Q: The target is the cell division protein BolA, and the binder is a 92-residue minibinder.

Target sequence: MTSEEIEQLVQDSLDLAEVRVSLEGGHASVIAVSERFADMSRVKKQQLVYGPLKPMITSGELHAVSIKTYTPVEWQRQKKLGMLS

Starting design: MSKKEKIKLFKEAIKELEAIKKSGLSPVEKIKEIAKLLKKVAKKFPPAEQNKLKVEQALEEVEPEEEEATFELLFEMVMDFFTGMLKRAKAQ

Folding the sequences together gives this model.
């Protein structure tokens, strides 16, 4: 599977503003952006994004996931601070 | 590690995880026991592979009002991980 396939899976399952996935050795690093996160606790945000990924974990296709969630405003600020290349 | 050794490792890990859930420990104590279990399991693998077995984000900060929910999510994620690893080992 590819990072783009995982991005599409998450995006199809959740109506998010943006999804980015990087994949290394069965470990998926997921960035999810949505206004929906503004009113959610940290645990609920993690749970929401984890849901679509769960079948790939239980099948053994993914070994681990790291999930970061942002509102669009937070994501724009994060990009400016990081000066992404 | 052999196929048989991996199967034994993850079956035992699942049993230990279930025992942690059934214990009389607080949610924060259970989270700490799960972290210890993950480290024990990871040490059976080469150092390069140990980083791939970490479930670190659920353990970074636990707000008091989210302790039970944090435990429940961590338990689900670690159980899913052990289940997937057991399935992979059996298919080897």
């Amino acid at each position: 599977m590819t990072s783009e396939e995982i991005e599409q899976l998450v995006q199809d399952s959740l109506d998010l503003a943006e999804v980015r996935v990087s994949l290394e050795g069965g470990h998926a690093s997921v960035i999810a952006v949505s206004e929906r996160f503004a009113d959610m606790s940290r645990v609920k945000k993690q749970q929401l994004v984890y849901g679509p990924l769960k079948p790939m974990i239980t099948s053994g296709e993914l070994h681990a996931v790291s999930i970061k969630t942002y509102t669009p405003v937070e994501w724009q600020r994060q990009k400016k601070l990081g000066m992404l290349s | 590690m052999s196929k048989k050794e991996k199967i034994k490792l993850f079956k035992e890990a699942i049993k230990e995880l279930e025992a942690i859930k059934k214990s009389g420990l607080s949610p924060v104590e259970k989270i700490k026991e799960i972290a210890k279990l993950l480290k024990k399991v990871a040490k059976k693998f080469p150092p390069a592979e140990q980083n791939k077995l970490k479930v670190e984000q659920a353990l970074e900060e636990v707000e008091p009002e989210e302790e039970e929910a944090t435990f429940e999510l961590l338990f689900e994620m670690v159980m899913d991980f052990f289940t997937g690893m057991l399935k992979r080992a059996k298919a080897q």

How does this design sit on BolA?

A: Mostly through helix 4. Binder E66 and L73 rest on target V43, with L73 also against Q46 and Q47. Binder E76, M77 and D80 gather around target Y50, and both acids pair with target K54. Farther along, binder F81, M85 and R88 meet the target loop residue H63. Helix 3 adds contacts through Q57 and E60.

All structures and outcomes here are computed rather than measured, with effects on binding estimated by scoring modelled interfaces. Each variant is compared with the parent sequence, the best design so far.

Q: What happens with D80→W and G84→N in the binder?

A: D80 hydrogen-bonds to target Y50, forms a salt bridge with K54 and lies against I57 and T58, while G84 skims the target from I57 to G60. The pair is predicted to diminish binding greatly. No reliable pose emerges, though lost charge pairing and added bulk are plausible causes.

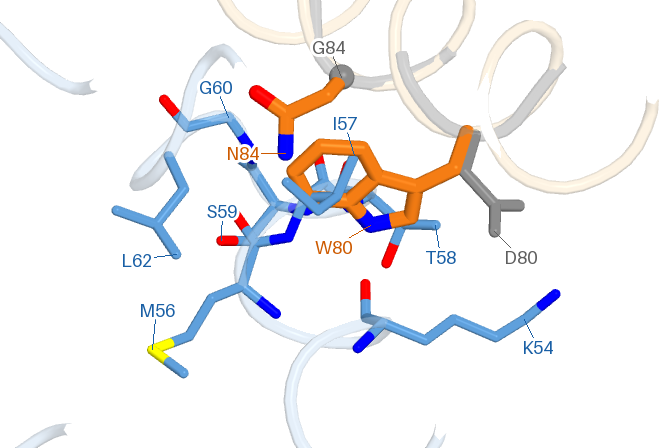
D80→W and G84→N, laid onto the parent's pose near target K54, I57 and T58, with old side chains gray, new ones orange and target residues blue. Dashes in these pictures mark polar contacts in a single prediction; the text counts only contacts that most of the models share.

Q: What about Q57→K with D80→N?

A: Q57 lies against target S66 and I67 and bonds to the I67 backbone; D80 links target Y50 and K54. This variant is far inferior by the score. N80 keeps the Y50 hydrogen bond but cannot form the salt bridge, and K57 finds no steady partner. Either loss could be responsible.

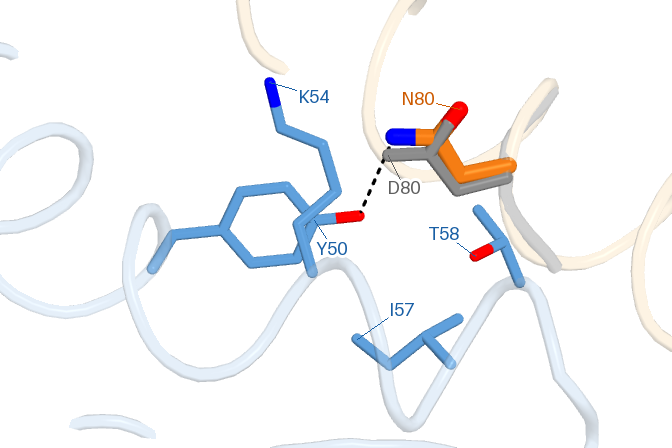
D80→N beside target Y50, K54, I57 and T58.

Q: And L73→Q with M77→F?

A: L73 sits on the target helix at V43, Q46 and Q47, and M77 leans on target Y50. The modelled interaction gets much weaker, with no dependable placement. Glutamine may sacrifice nonpolar packing, or a rigid ring may fit poorly where flexible methionine was.

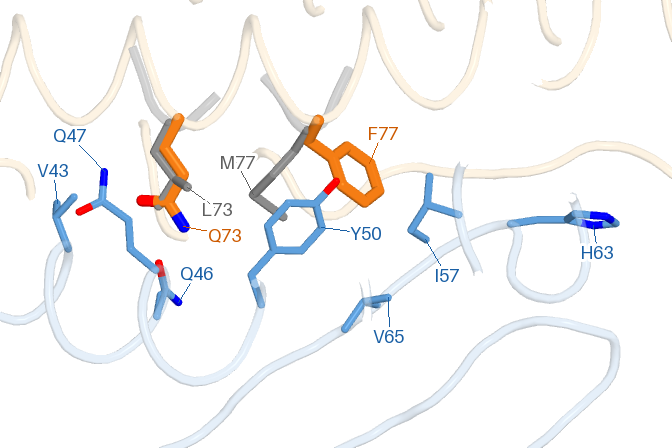
L73→Q and M77→F with target V43, Q46, Q47 and Y50.

Q: How do T70→E, E76→R and R88→A fare?

A: T70 grazes target V43, E76 touches target Y50 and pairs with K54, and R88 hydrogen-bonds to target H63 and the G60 backbone. Together the edits are predicted to be strongly deleterious. E70 gains a salt bridge to target R42, but R76 puts positive charge beside target K54, and A88 lets go of the loop. Those costs probably outweigh the gain.

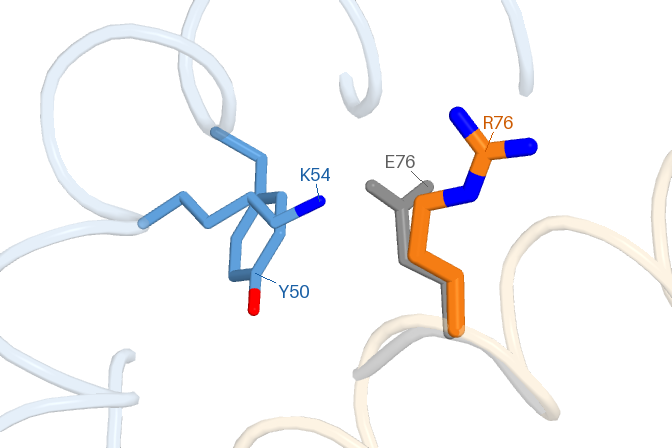
E76→R next to target Y50 and K54.

Q: What comes of E76→M, M77→I and M85→H?

A: E76 and M77 flank target Y50, E76 also pairs with target K54, and M85 rests on target H63. The set is predicted to destabilize the complex severely. M76 and I77 still touch Y50, but the salt bridge from 76 is gone and H85 has no lasting contact. The pose shifts, and binder R88 trades the backbone of target G60 for that of T58. Keeping Y50 covered seems insufficient.

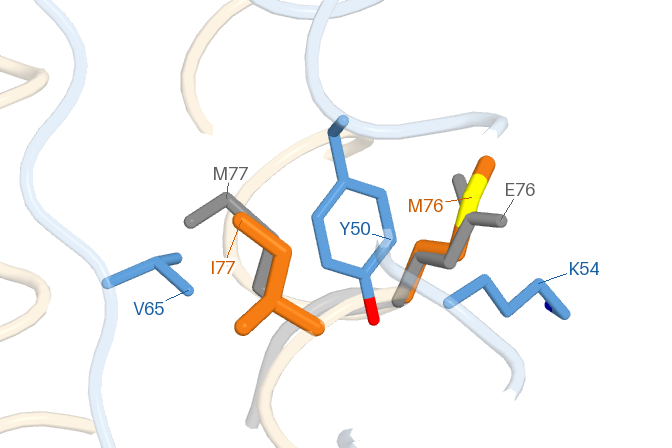
E76→M and M77→I with target Y50, K54 and V65.

Q: Suppose the edits are F81→W, G84→A and K87→E?

A: F81 contacts target H63, G84 lightly brushes the target around T58, and K87 lies on target S59. By the score, the result is far inferior. W81 bonds to the H63 backbone and A84 meets T58, but E87 disengages, and binder R88 loses H63 as the pose moves. The extra bulk may displace this end of helix 4.

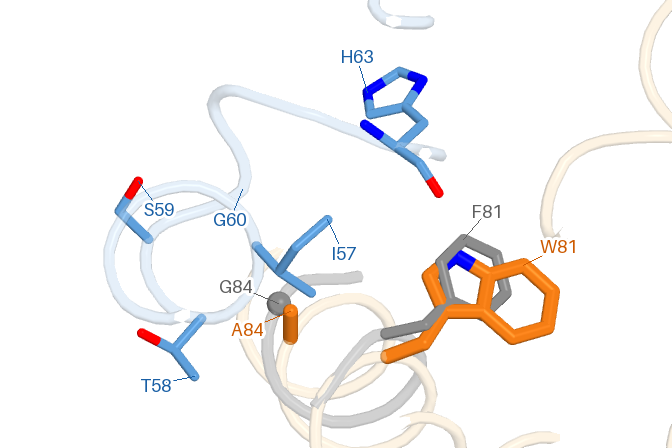
G84→A and F81→W near target I57, T58 and H63.

Q: What do Q57→N and A69→W do?

A: Q57 holds the target strand at I67, while A69 only grazes target V43. A large drop in binding is predicted. The shorter N57 loses the strand and merely brushes target R42, and W69 gains no real packing despite its size. The missing backbone hydrogen bond may contribute, though the tryptophan cannot be excluded.

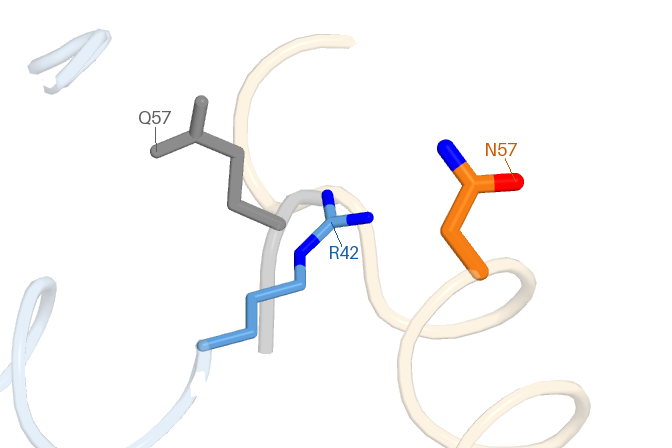
Q57→N near target R42, with the old binder laid onto the new pose.

Q: How about M77→L, K87→L and R88→K?

A: M77 touches target Y50, K87 touches target S59, and R88 bonds to target G60 and H63. The modelled interaction becomes far weaker, and the pose is uncertain. Lysine keeps the charge but lacks arginine's spread of hydrogen-bond donors, which is one possible explanation.

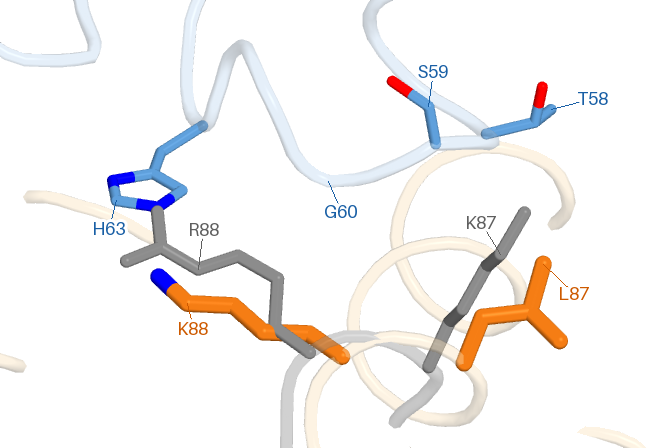
R88→K and K87→L by target T58, S59, G60 and H63.

Q: And K52→E, E60→D and L73→F?

A: K52, in a binder loop, skims target G25, H63 and A64. E60 pairs with target R42, and L73 covers target V43, Q46 and Q47. The combination is predicted to be about neutral, so the parent sequence stays. F73 keeps leucine's contacts and reaches target Y50, while the shorter D60 loses its salt bridge. Gain and loss may cancel.

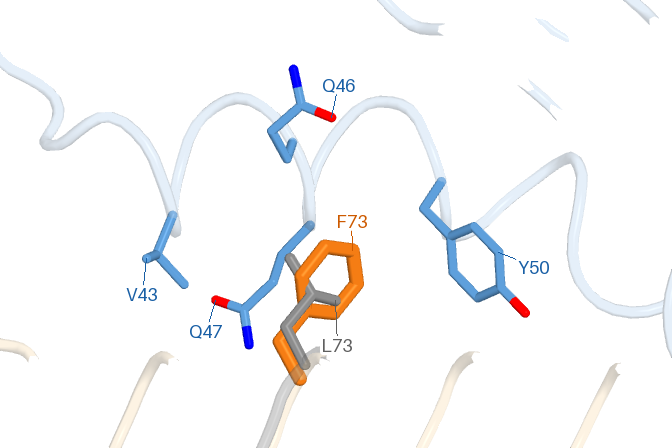
L73→F against target V43, Q46, Q47 and Y50.

Q: What follows from E60→Y, M77→E and D80→Q?

A: E60 and D80 form salt bridges with target R42 and K54 respectively, and M77 rests against target Y50. These edits are predicted to diminish binding sharply. There is no trustworthy pose to read, but removing both bridging acids and placing a new one beside an aromatic ring could each be costly.

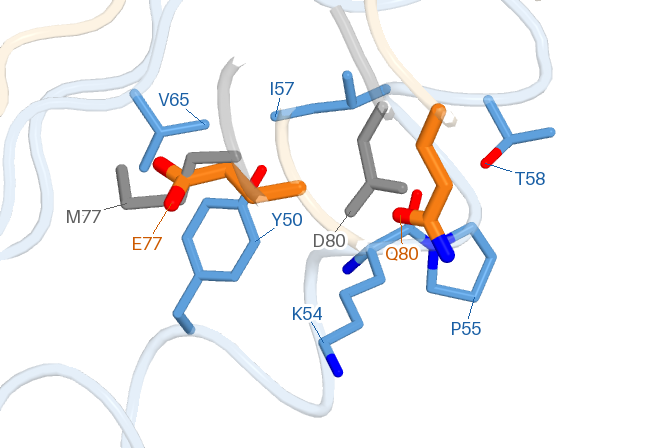
D80→Q and M77→E with target Y50, K54, T58 and V65.

Q: How does Q57→I with E76→Y compare?

A: Q57 bonds to the backbone of target I67, and E76 engages target Y50 and K54. The variant is much inferior by the score and has no settled pose. Isoleucine's side chain cannot hydrogen-bond and tyrosine is uncharged, so both polar links are presumably lost.

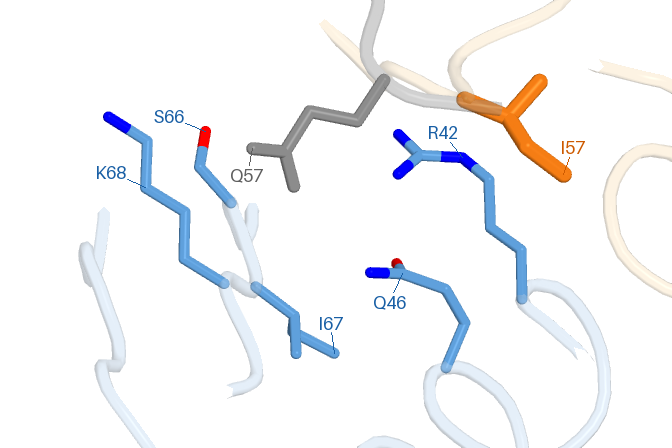
Q57→I laid onto the parent's pose near target R42, S66 and I67.

Q: What about the binder's own K54→E, with D80→V and R88→K?

A: Binder K54, in a loop, hardly reaches target A64. D80 bonds to target Y50 and K54, and R88 to target G60 and H63. The edits are predicted to destabilize the complex greatly. The new contacts cannot be assigned, though disturbing two polar anchors on helix 4 is a plausible cause.

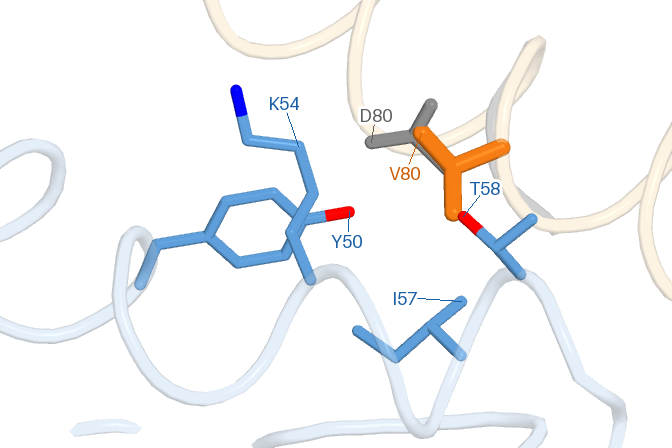
D80→V beside target Y50, K54, I57 and T58.

Q: And D80→Q paired with M85→F?

A: D80 sits between target Y50 and K54, and M85 lies on target H63. This pair is predicted to be highly deleterious, again without a reliable pose. Every replacement of D80 has removed its charge and accompanied a large loss, which suggests the acid matters, although it is never edited alone.

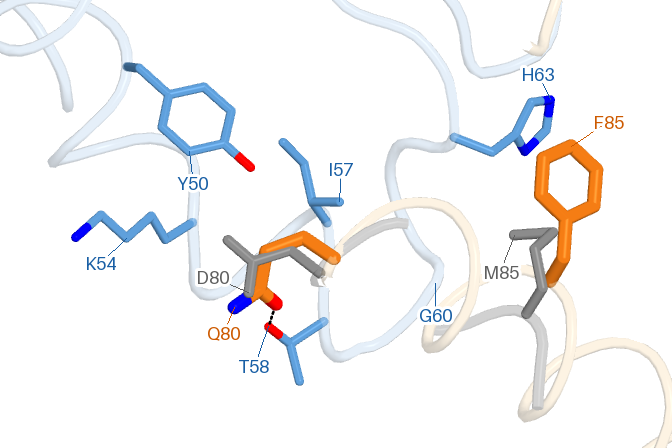
D80→Q and M85→F with target Y50, K54 and H63.

Q: What is the effect of A69→S and F81→M?

A: A69 is at the edge of target V43, and F81 rests on target H63. The modelled interaction is essentially unchanged, and neither edit is kept. S69 and M81 make only glancing contact, while binder K52 settles on target G25 and H63, and binder E66 bonds to target S41. The ring at 81 may be dispensable, or those gains may compensate.

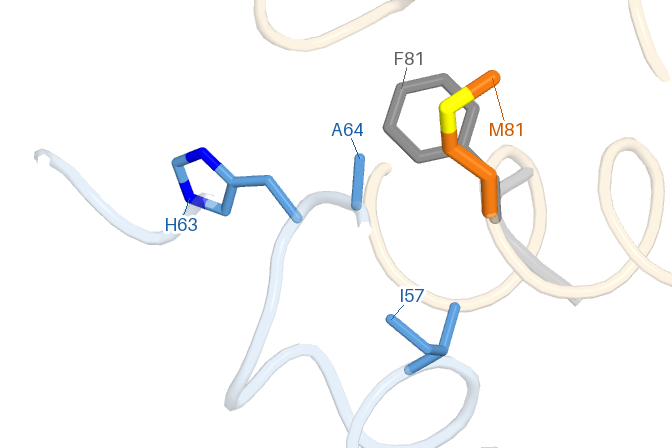
F81→M near target I57, H63 and A64.

Q: What if A69→S comes with E66→D and E76→V?

A: E66 lies on target V43, which A69 grazes, and E76 contacts target Y50 and K54. This is predicted to diminish binding, though less drastically than the earlier losses. S69 now rests on V43, but D66 and V76 scarcely reach the target. The lost salt bridge is a likely contributor, as in the other variants lacking E76.

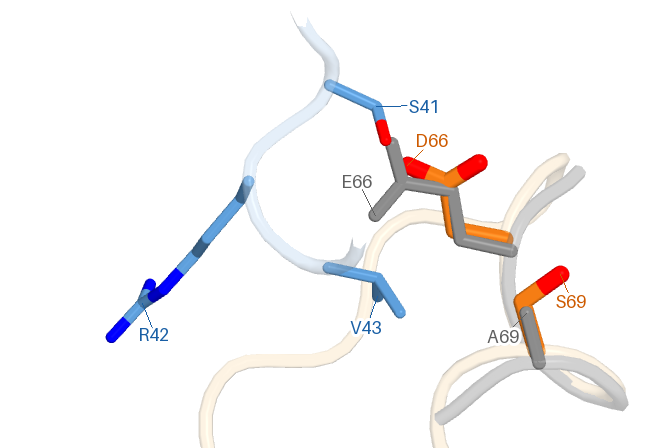
E66→D and A69→S by target S41, R42 and V43.

Q: How do A58→F, L73→Y and M77→R fare?

A: A58, on helix 3, has no steady contact. L73 covers target V43, Q46 and Q47, and M77 touches target Y50. The trio is predicted to boost binding, and this variant becomes the parent sequence.

F58 lies against target R42 and Q46. Y73 keeps leucine's contacts, reaches Y50 and hydrogen-bonds to Q46. R77 stays on Y50 and bonds to the backbone of target V65. The pose shifts, costing some packing, including that of binder F81 on target H63. Broader coverage combined with new hydrogen bonds probably helps, but no single edit can take the credit.

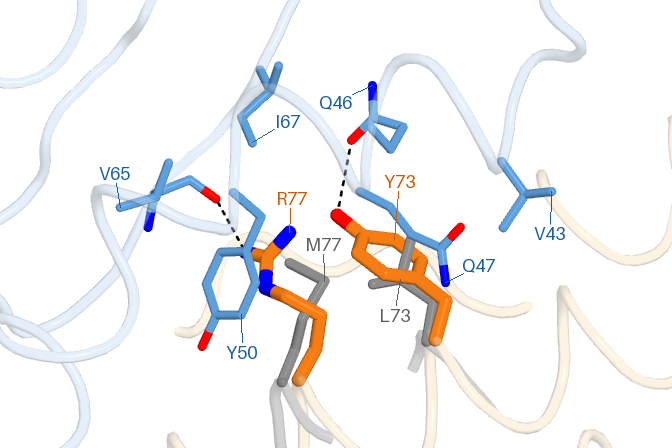
L73→Y and M77→R with target V43, Q46, Y50 and V65.

Q: On that parent, what do Q57→S and M85→E do?

A: In the shifted pose, Q57 only brushes target R42, and M85 has no stable partner. The modelled interaction gets stronger, so both edits are carried forward. S57 hydrogen-bonds to R42 through its backbone and side chain, and E85 rests on and hydrogen-bonds to target H63. Binder F81 regains H63 and binder R88 regains its bond to target G60, though binder E61 loses a salt bridge with R42. Two largely idle positions seem to have found polar partners, but their shares cannot be separated.

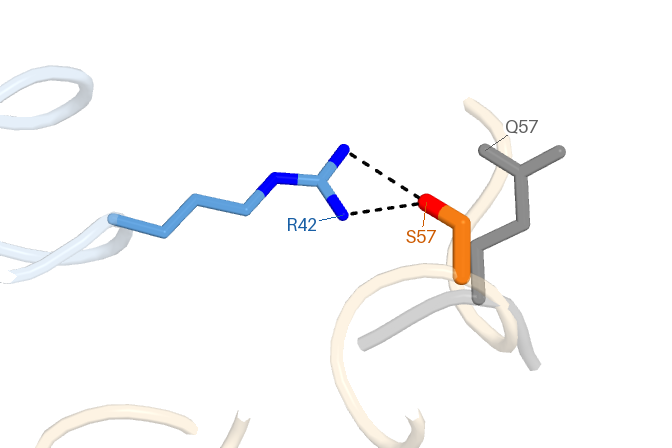
Q57→S beside target R42.

Q: Which design is best overall?

A: The one carrying Q57→S, A58→F, L73→Y, M77→R and M85→E. It is far superior to the start by the score, and its interface is predicted with confidence.

Final design: MSKKEKIKLFKEAIKELEAIKKSGLSPVEKIKEIAKLLKKVAKKFPPAEQNKLKVESFLEEVEPEEEEATFEYLFERVMDFFTGELKRAKAQ

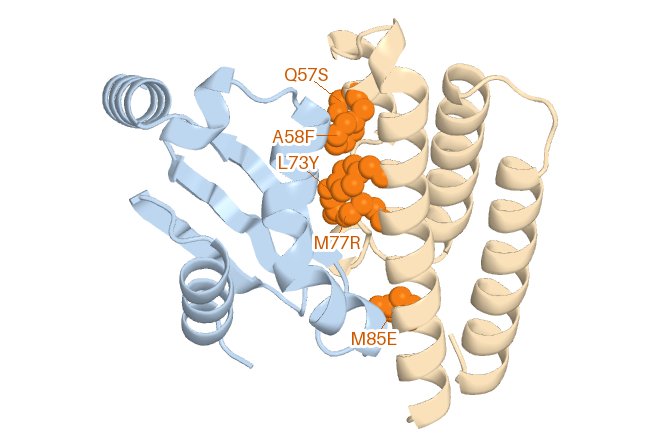
The whole final complex, with the target pale blue, the binder pale orange and side chains that differ from the start as orange spheres.

Q: So what does this target want from a binder?

A: The predictions favor a helix that surrounds target Y50 and offers acids to target K54, here binder E76 and D80. Nearby, they favor side chains that both pack and hydrogen-bond: tyrosine at binder position 73 for target Q46, and arginine at 77 for the backbone of target V65. Binder E85 and R88 hold the target loop around H63. On helix 3, a small polar residue at 57 and an aromatic at 58 suit target R42 in the final pose.

They argue against removing the acids at binder positions 76 and 80, placing positive charge beside target K54, shortening R88 or enlarging G84. Binder position 81 appears to tolerate methionine. Because the edits always come in groups, each of these preferences is an inference from predicted combinations.